# Reshaping a minibinder against an archaeal protein, a few side chains at a time

The target is a protein from a Thermoproteota archaeon, annotated as containing a UDP-3-O-[3-hydroxymyristoyl] glucosamine N-acyltransferase non-repeat region domain.

Target sequence: MTFTNDMYPRAVSDSWEICKTLVKKGASIGANATIICNTTLGEYCMIGSGAVVTRDVPAHGLVVGNPARLVGYVCKCGQPLKDEISRDDKSIKMQCSKCNNETVISIKK

The starting design, a 70-residue minibinder: QHFSFQFLNFPASNAEVEIERSRKDGKIKAKVKLDDDDKPTKEAELTMDEKEGVGDIRVDPNLSVRFEVH

Predicted complex (target, then binder):
């Protein structure tokens, strides 16, 4: 470690604090839902009415409440997903009982 | 301090909300951008004084975003 003799701040900057929230394709946001900045709403997720989202929502995730909690998954058509086709340590494949589309749900450690 | 958003109406396309805050000036700049594969990108921007606490931005007839400063 090299010692340096620095007696004053090197820079004073005009700081702009920046935060971004990304609402991905197909995300459905219920009336009066609140989204905290620095979050990503995953594709085709569903945010319940009046929910307060404080964390990222996974794709196809259904979240409700304050703070919003993940309570299930939905098809791109909006139907709750209940029928599991297969699973491995990283994902679950589900089939919609209404439209028969297959949806891959990511499971992260 | 942090920010929160309330979407009053919801579009079927990607939306990006960006907030910039200047400590020096006490100003907030909020930008909302809608990106739809089949339509031109729509954008709106609002600059407001931080002490106002709440602001609204309308991107199109079907999308308004309300900001709150906490």
């Amino acid at each position: 470690m090299t010692f340096t003799n620095d007696m004053y701040p090197r820079a004073v900057s005009d700081s702009w604090e920046i935060c971004k929230t990304l609402v991905k394709k197909g995300a459905s946001i219920g009336a009066n839902a609140t989204i905290i900045c620095n979050t990503t709403l995953g594709e085709y997720c569903m945010i319940g009415s009046g929910a307060v989202v404080t964390r990222d929502v996974p794709a196809h995730g259904l979240v409700v409440g304050n703070p919003a909690r993940l309570v299930g998954y939905v098809c791109k058509c909006g139907q709750p997903l209940k029928d599991e086709i297969s699973r491995d340590d990283k994902s679950i494949k589900m089939q919609c009982s209404k439209c028969n589309n297959e949806t891959v749900i990511s499971i992260k450690k | 301090q942090h920010f929160s958003f309330q979407f009053l109406n919801f579009p079927a396309s990607n939306a990006e909300v960006e907030i910039e805050r200047s400590r020096k000036d006490g100003k907030i700049k909020a930008k909302v951008k809608l990106d739809d594969d089949d339509k031109p990108t729509k954008e709106a921007e609002l600059t407001m004084d931080e002490k106002e606490g709440v602001g609204d931005i309308r991107v199109d007839p079907n999308l308004s975003v309300r900001f709150e400063v906490h």

The site comprised a target strand running from Glu17 to Val23 and the loop residues on either side, including Trp16 before it and Ile29, Ile35 and Cys37 after it. In the starting design, the binder's second strand lay alongside that target strand, joined to it by backbone hydrogen bonds. The binder's first strand bonded to the backbones of target Ile35 and Cys37, while binder Phe3, Phe5, Phe7 and Phe10 covered a largely nonpolar surface.

Every structure here, and every verdict on whether binding rose, fell or held, was computed rather than measured. Each mutant was built from and compared with the template, meaning the best design up to that point. Replacements always refer to the binder.

## F5L + S22N

This pair was flagged for a large predicted gain in affinity. Leu5, in the binder's first strand, lay against target Thr21 and Ile35 just as phenylalanine had, and kept the backbone hydrogen bond to Ile35. In the second strand, Asn22 took over serine's contact with target Trp16. Binder Ser4 lost its hold on target Ile36.

These contacts did not explain so large a gain. Leucine may fit the space more comfortably than a rigid ring, but neither replacement was tested alone. Both were carried forward.

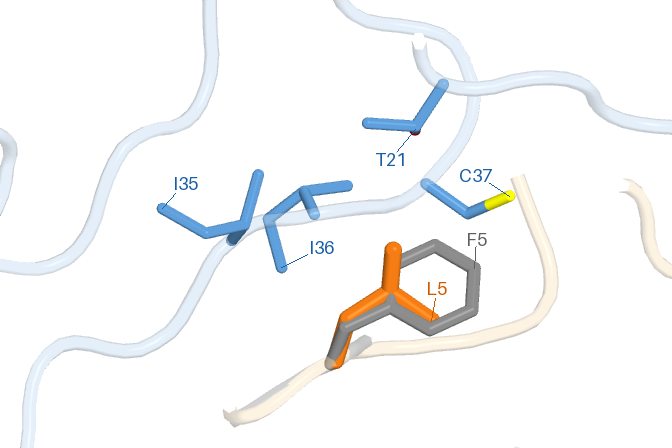
F5L, with the old side chain in gray, the new one in orange, and target Thr21, Ile35, Ile36 and Cys37 in blue. Throughout, dashed lines are the polar contacts of just the one model drawn; the text counts only contacts that most of the models share.

## L5F + Q6N + N22A

The computed affinity of this mutant came out far behind the template's. The restored Phe5 touched target Thr21 and Ile35 and also reached Cys37. Asn6 made a hydrogen bond to the backbone of target Ala33, where glutamine had only grazed the loop, and Ala22 still met target Trp16. Binder Arg23 lost contact with target Glu17.

New contacts were therefore no guarantee of a better design. The mutant removed both Leu5 and Asn22, which fits the idea that at least one was useful, though Q6N could also have hurt. The template stayed.

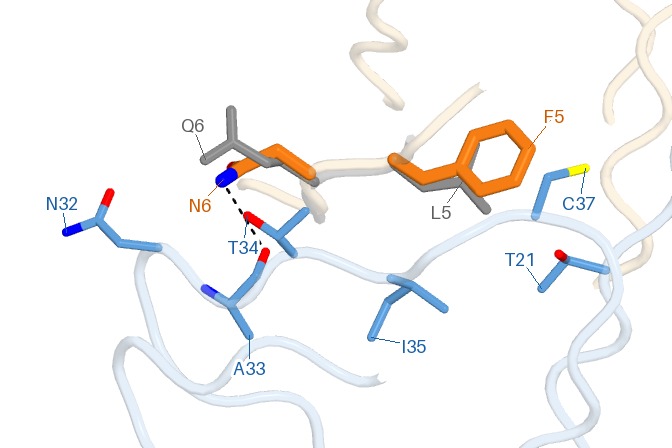
L5F and Q6N beside target Thr21, Asn32, Ala33, Thr34, Ile35 and Cys37.

## F7L

In the predictions, F7L was a major setback. Phe7, in the first strand, had spanned target Val23, Ile29 and Ile35. Leucine reached only Ile29, and nearby binder Phe10 lost its own contact with that residue.

Because this was a lone replacement, the loss belongs to position 7. The broad ring probably bridged a hydrophobic patch too wide for leucine, and may have helped seat Phe10. Phe7 was retained.

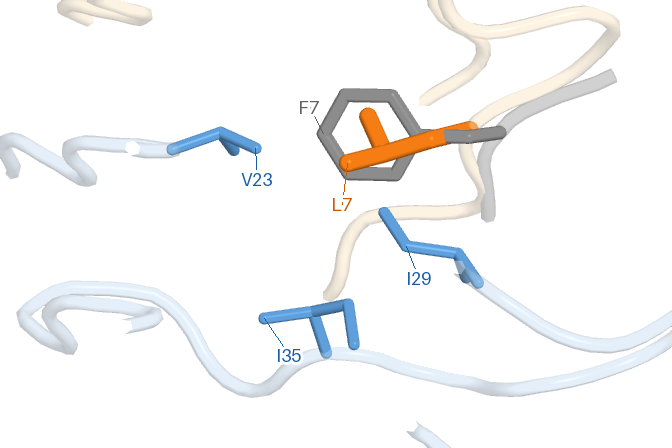
F7L with target Val23, Ile29 and Ile35.

## S4T

With S4T applied, binding was expected to go up. Ser4 had only skimmed target Thr34, Ile35 and Ile36, whereas threonine settled against Thr34. Binder Ile19 also picked up a side-chain contact with target Cys19.

Threonine keeps the hydroxyl and adds a methyl group, and its branched shape favors β-strands. Either the extra surface or a steadier first strand could account for the gain. Thr4 joined the template.

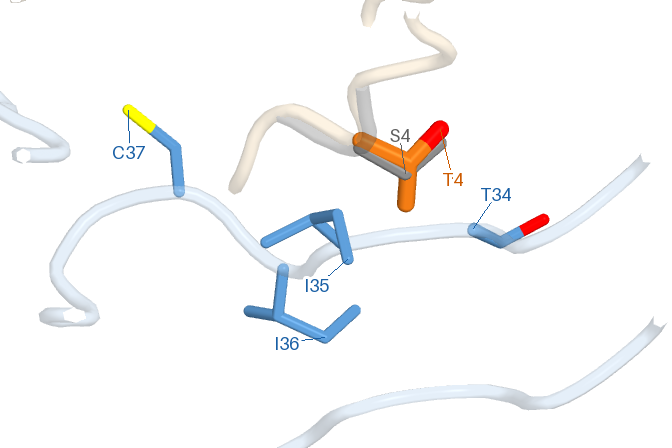
S4T next to target Thr34, Ile35, Ile36 and Cys37.

## L5F + E16P

This form of the binder was predicted to grip the target far less tightly, and no reliable bound arrangement emerged. In the template, Leu5 touched target Thr21 and Cys37, while binder Glu16 formed a salt bridge with target Lys20.

Proline removes that charge and lacks a backbone NH, so it could well have distorted the second strand. Phe5 had also appeared in an earlier losing mutant, however, and the blame could not be divided. Neither replacement was kept.

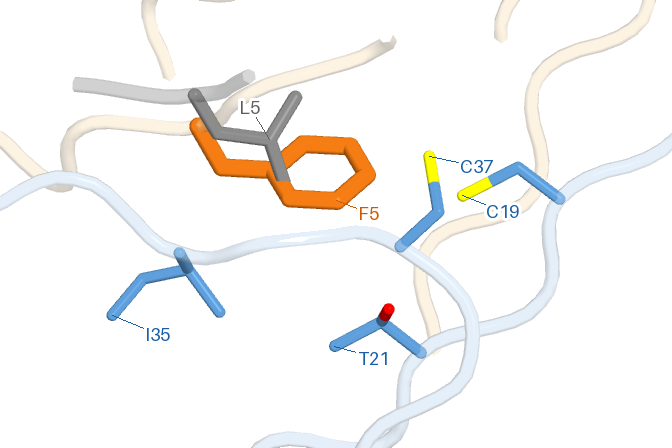
L5F among target Cys19, Thr21, Ile35 and Cys37.

## F3W

F3W drew a flag for a predicted loss of affinity. Near the start of the first strand, tryptophan did what phenylalanine had done, resting on target Cys19 and keeping the backbone hydrogen bond to target Cys37.

The contacts offered no clear cause. The larger ring found no new partner, so its bulk may simply have been awkward to accommodate. Phe3 stayed.

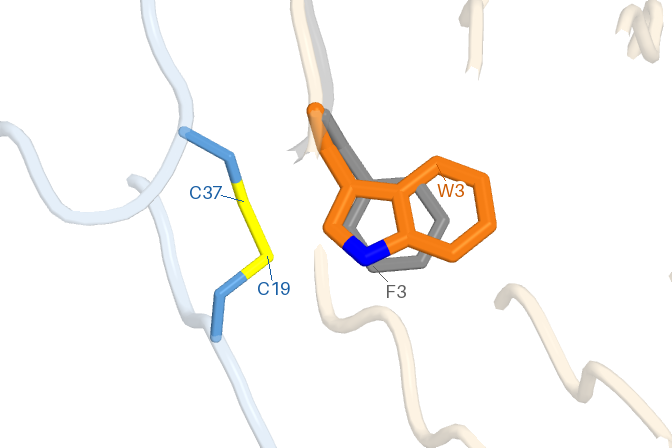
F3W with target Cys19 and Cys37.

## L5V + R23Y

Set against the template, this mutant's modelled affinity fell well short. Val5 preserved the backbone bond to target Ile35 but lost leucine's contacts with target Thr21 and Cys37. In the loop after the binder's second strand, Tyr23 kept a backbone bond to target Ser15 and hydrogen-bonded to target Glu17, but gave up arginine's bond to the backbone of target Asp14.

Valine was probably too short to fill the space, and tyrosine offered no positive charge to an acidic neighborhood. Either could have mattered, and both were dropped.

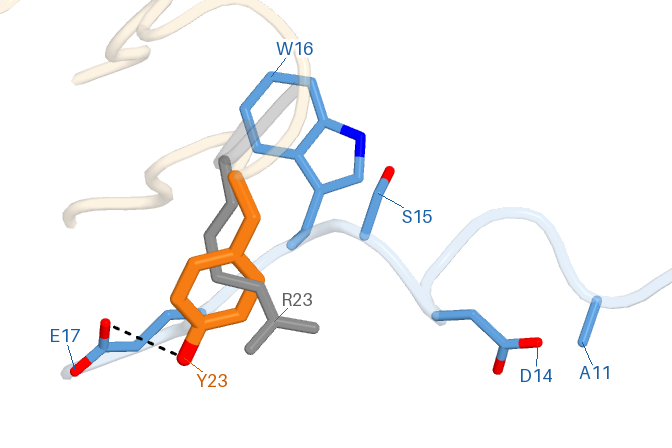
R23Y near target Ala11, Asp14, Ser15, Trp16 and Glu17.

## F3R + A15N + K27E

The computed verdict on this trio was a large step backward. Arg3 held the backbone bond to target Cys37 but no longer covered target Cys19. Asn15 lost both the backbone bond and the side-chain contact that alanine had made with target Val23. In the third strand, Lys27 had brushed target Trp16, while glutamate made no consistent contact.

Binder Leu5, Ile19 and Arg23 also lost interactions. Placing polar groups against nonpolar surface at both positions 3 and 15 may have loosened the whole interface, though no single culprit was isolated. The template was unchanged.

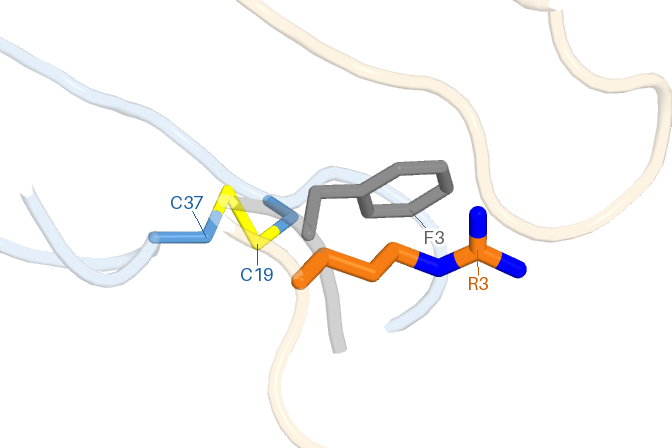
F3R beside target Cys19 and Cys37.

## N14E + E20L

Making these two replacements in the second strand raised predicted binding. Asn14 had touched target Lys25 and hydrogen-bonded to its backbone, whereas Glu14 lay against target Lys24. Leu20 kept glutamate's contact with target Trp16 but lost the one with target Ile18.

A negative charge may suit the neighborhood of two lysines, although no salt bridge appeared there. Shedding a charge beside the tryptophan's ring was another possible benefit. The pair entered the template together, with the credit undivided.

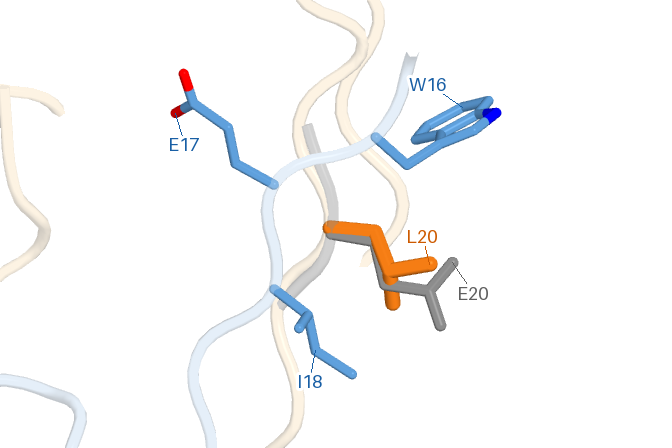
E20L with target Trp16, Glu17 and Ile18.

## A15V + L20R + D25L

This version was modelled as holding the target more tightly. Val15 maintained the backbone bond to target Val23, though alanine's side-chain contact disappeared. Arg20 stretched across both Trp16 and Ile18 of the target, where leucine had met only Trp16. Binder Leu25, in a loop, just grazed Trp16, while aspartate had made no lasting contact.

Elsewhere, binder Leu5 regained contact with target Ile35, and binder Glu14 shifted from target Lys24 to Leu22. Binder Ile19 lost its side-chain contact with target Cys19, and binder Arg21 its salt bridge with target Glu17. Valine's preference for strands and arginine's long reach over an aromatic ring are plausible contributors. All three replacements were carried forward.

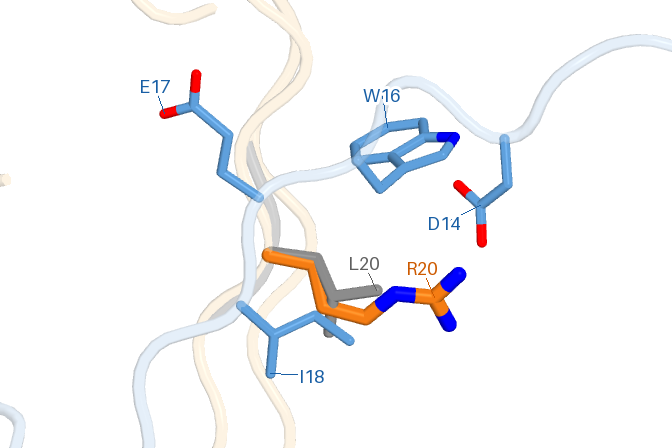
L20R alongside target Asp14, Trp16, Glu17 and Ile18.

## F10P + K51R

The prediction flagged a steep loss of affinity here, with no trustworthy placement of the binder. Phe10, in the loop between the first two strands, had covered target Val23 and Ile29. Binder Lys51 had no stable contact with the target.

F10P is the likelier cause, since it removes a large hydrophobic ring and constrains the loop, but it was never tested alone. Both replacements were discarded.

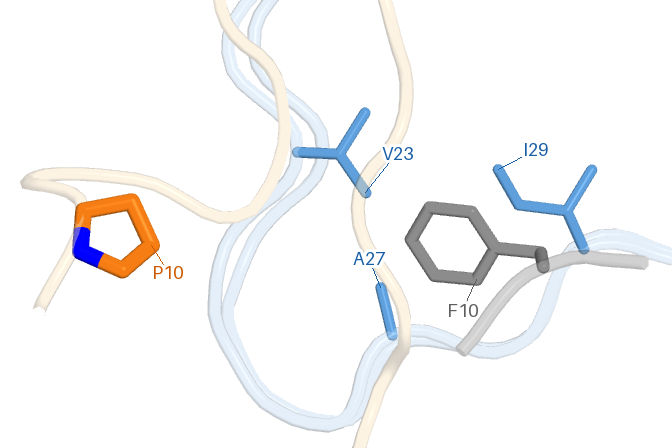
F10P, overlaid on the template's pose, with target Val23, Ala27 and Ile29.

## F3P + S13E

The predicted affinity of this mutant came out about even with the template's. Pro3 rested on target Cys19 and Cys37 and retained the backbone bond to Cys37, presumably through its carbonyl. Glu13, in a loop, skirted target Val23, Lys24 and Lys25 as lightly as serine had. Binder His2 gained a contact with target Asn38, and binder Ala12 a backbone bond with target Gly26.

Position 3 apparently did not need an aromatic ring, as a compact nonpolar one seemed to serve, at least alongside S13E. With no clear gain, the template stood.

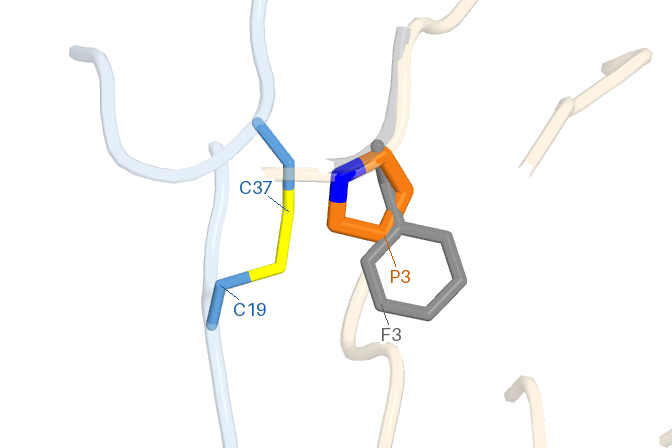
F3P with target Cys19 and Cys37.

## K29R

K29R amounted to a severe predicted setback, and the complex could no longer be modelled with confidence. Lys29, in the binder's third strand, had lain against target Trp16.

Arginine preserves the charge but ends in a wider, flat group, which might not fit where the binder already crowds around that tryptophan. Without a dependable structure, this remains a guess. Lys29 was kept.

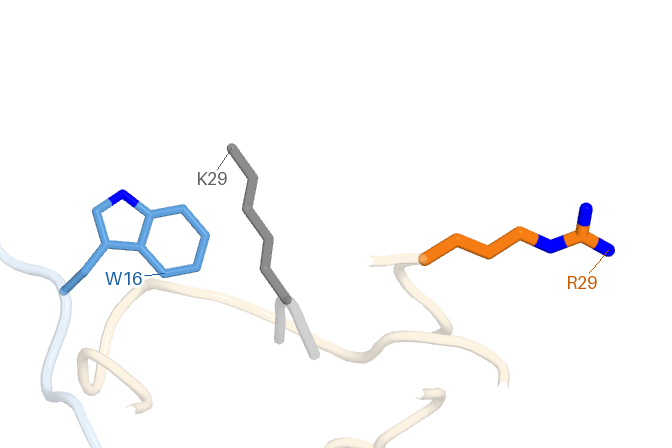
K29R, placed on the template's pose, beside target Trp16.

## E14T + R20Q

With this pair in place, computed binding went down. Glu14 had rested on target Leu22, while the shorter threonine made only glancing contact with the target from Leu22 to Lys25. Gln20 still touched target Trp16 and Ile18, as arginine had.

The decline could reflect the lost contact at position 14, or the removal of charges near the target's lysines and its Trp16 and Glu17. The two effects were not separated, and the template remained.

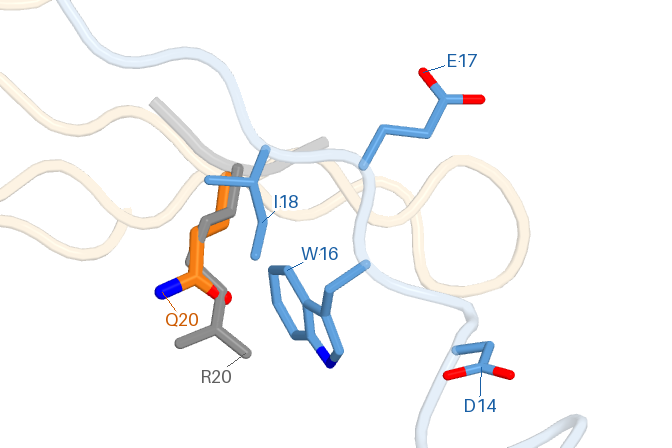
R20Q near target Asp14, Trp16, Glu17 and Ile18.

## R23E + D37Y

This form was expected to grip far more weakly, and it yielded no convincing bound structure. Both replaced residues sat in binder loops and had formed salt bridges, Arg23 with target Glu17 and Asp37 with target Lys25.

Glu23 would set one negative charge against another, and Tyr37 would leave the lysine without its acidic partner. Those changes plausibly explain the loss, in unknown proportions. Neither was adopted.

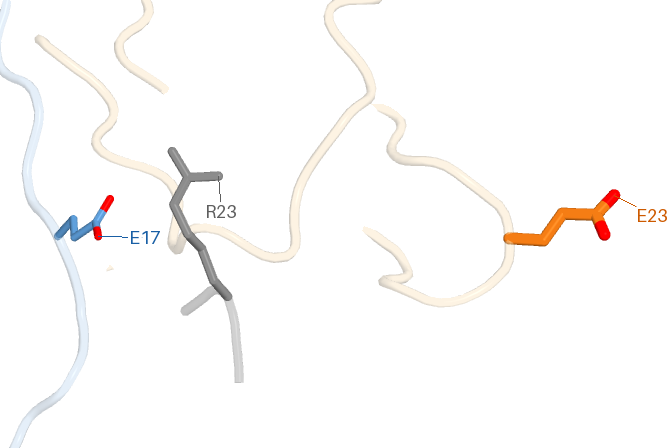
R23E, superimposed on the template's pose, with target Glu17.

## E18M

E18M raised a flag for a large drop in predicted affinity, leaving the binder's position uncertain. Glu18, in the middle of the second strand, had contacted target Ile18 and Lys20 and formed a salt bridge with the lysine.

Methionine offers similar length but no charge. Its poor showing as a lone replacement suggests that the charge pairing mattered more than added hydrophobic surface. Glu18 stayed.

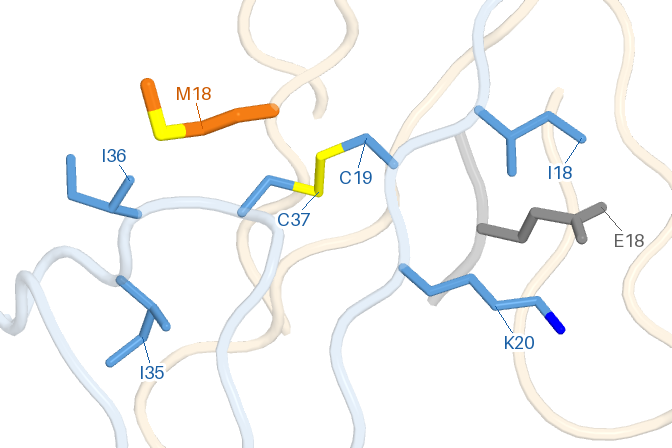
E18M, laid onto the template's pose, with target Ile18, Cys19, Lys20, Ile35, Ile36 and Cys37.

## K29R + K42R

This mutant trailed the template by a wide margin in computed affinity and could not be placed reliably on the target. Lys29 had contacted target Trp16, while Lys42, in the binder's fourth strand, had no persistent target partner.

K29R alone had already produced the same result, so it was probably enough to explain this one, and K42R brought no rescue. Neither was carried forward.

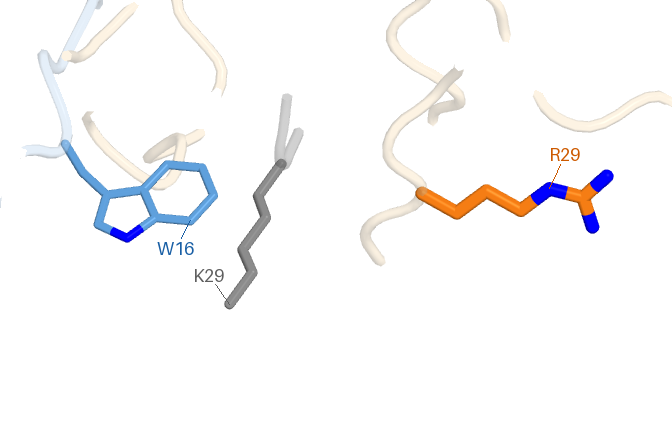
K29R, mapped onto the template's pose, next to target Trp16.

## The final design

The best design overall was the template established by A15V + L20R + D25L: QHFTLQFLNFPASEVEVEIRRNRKLGKIKAKVKLDDDDKPTKEAELTMDEKEGVGDIRVDPNLSVRFEVH

Relative to the start, it carried S4T + F5L + N14E + A15V + E20R + S22N + D25L. It was predicted to bind far better than the starting design, and its interface was modelled with confidence.

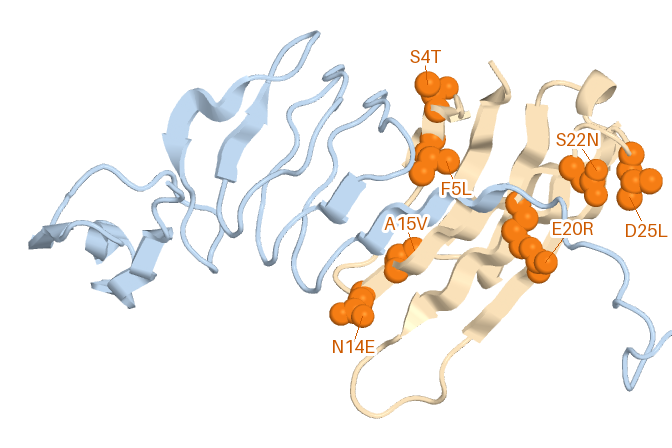
The whole final complex, with the target in pale blue, the binder in pale orange, and side chains that differ from the start as orange spheres.

## What this target wants

The predictions favor a binder built on backbone pairing. Binder positions 15, 17, 19 and 21 bond along the target strand from Val23 to Glu17, and positions 3 and 5 bond to target Cys37 and Ile35.

Over the nonpolar surface, they favor side chains matched to the space. Phe7 spans target Val23, Ile29 and Ile35, with Phe10 beside it, and Thr4 meets target Thr34. Leucine appears to suit position 5, though it was never isolated. Position 3 seems to accept phenylalanine or proline, but fared worse with tryptophan.

Around that core, the models favor complementary charges: binder Glu18 against target Lys20, binder Arg23 against target Glu17, and binder Asp37 against target Lys25. Target Trp16 is best served by Lys29, accompanied by Arg20 and Asn22, although the evidence for those two, as for Glu14 and Val15, comes from combined replacements.

The clearest things to avoid, on these predictions, are shrinking Phe7, neutralizing Glu18 and exchanging Lys29 for arginine. Proline at position 10 or 16, polar side chains at 3 and 15, and loss of the positive charge at 23 also warrant caution, since each appeared in mutants predicted to bind much more weakly.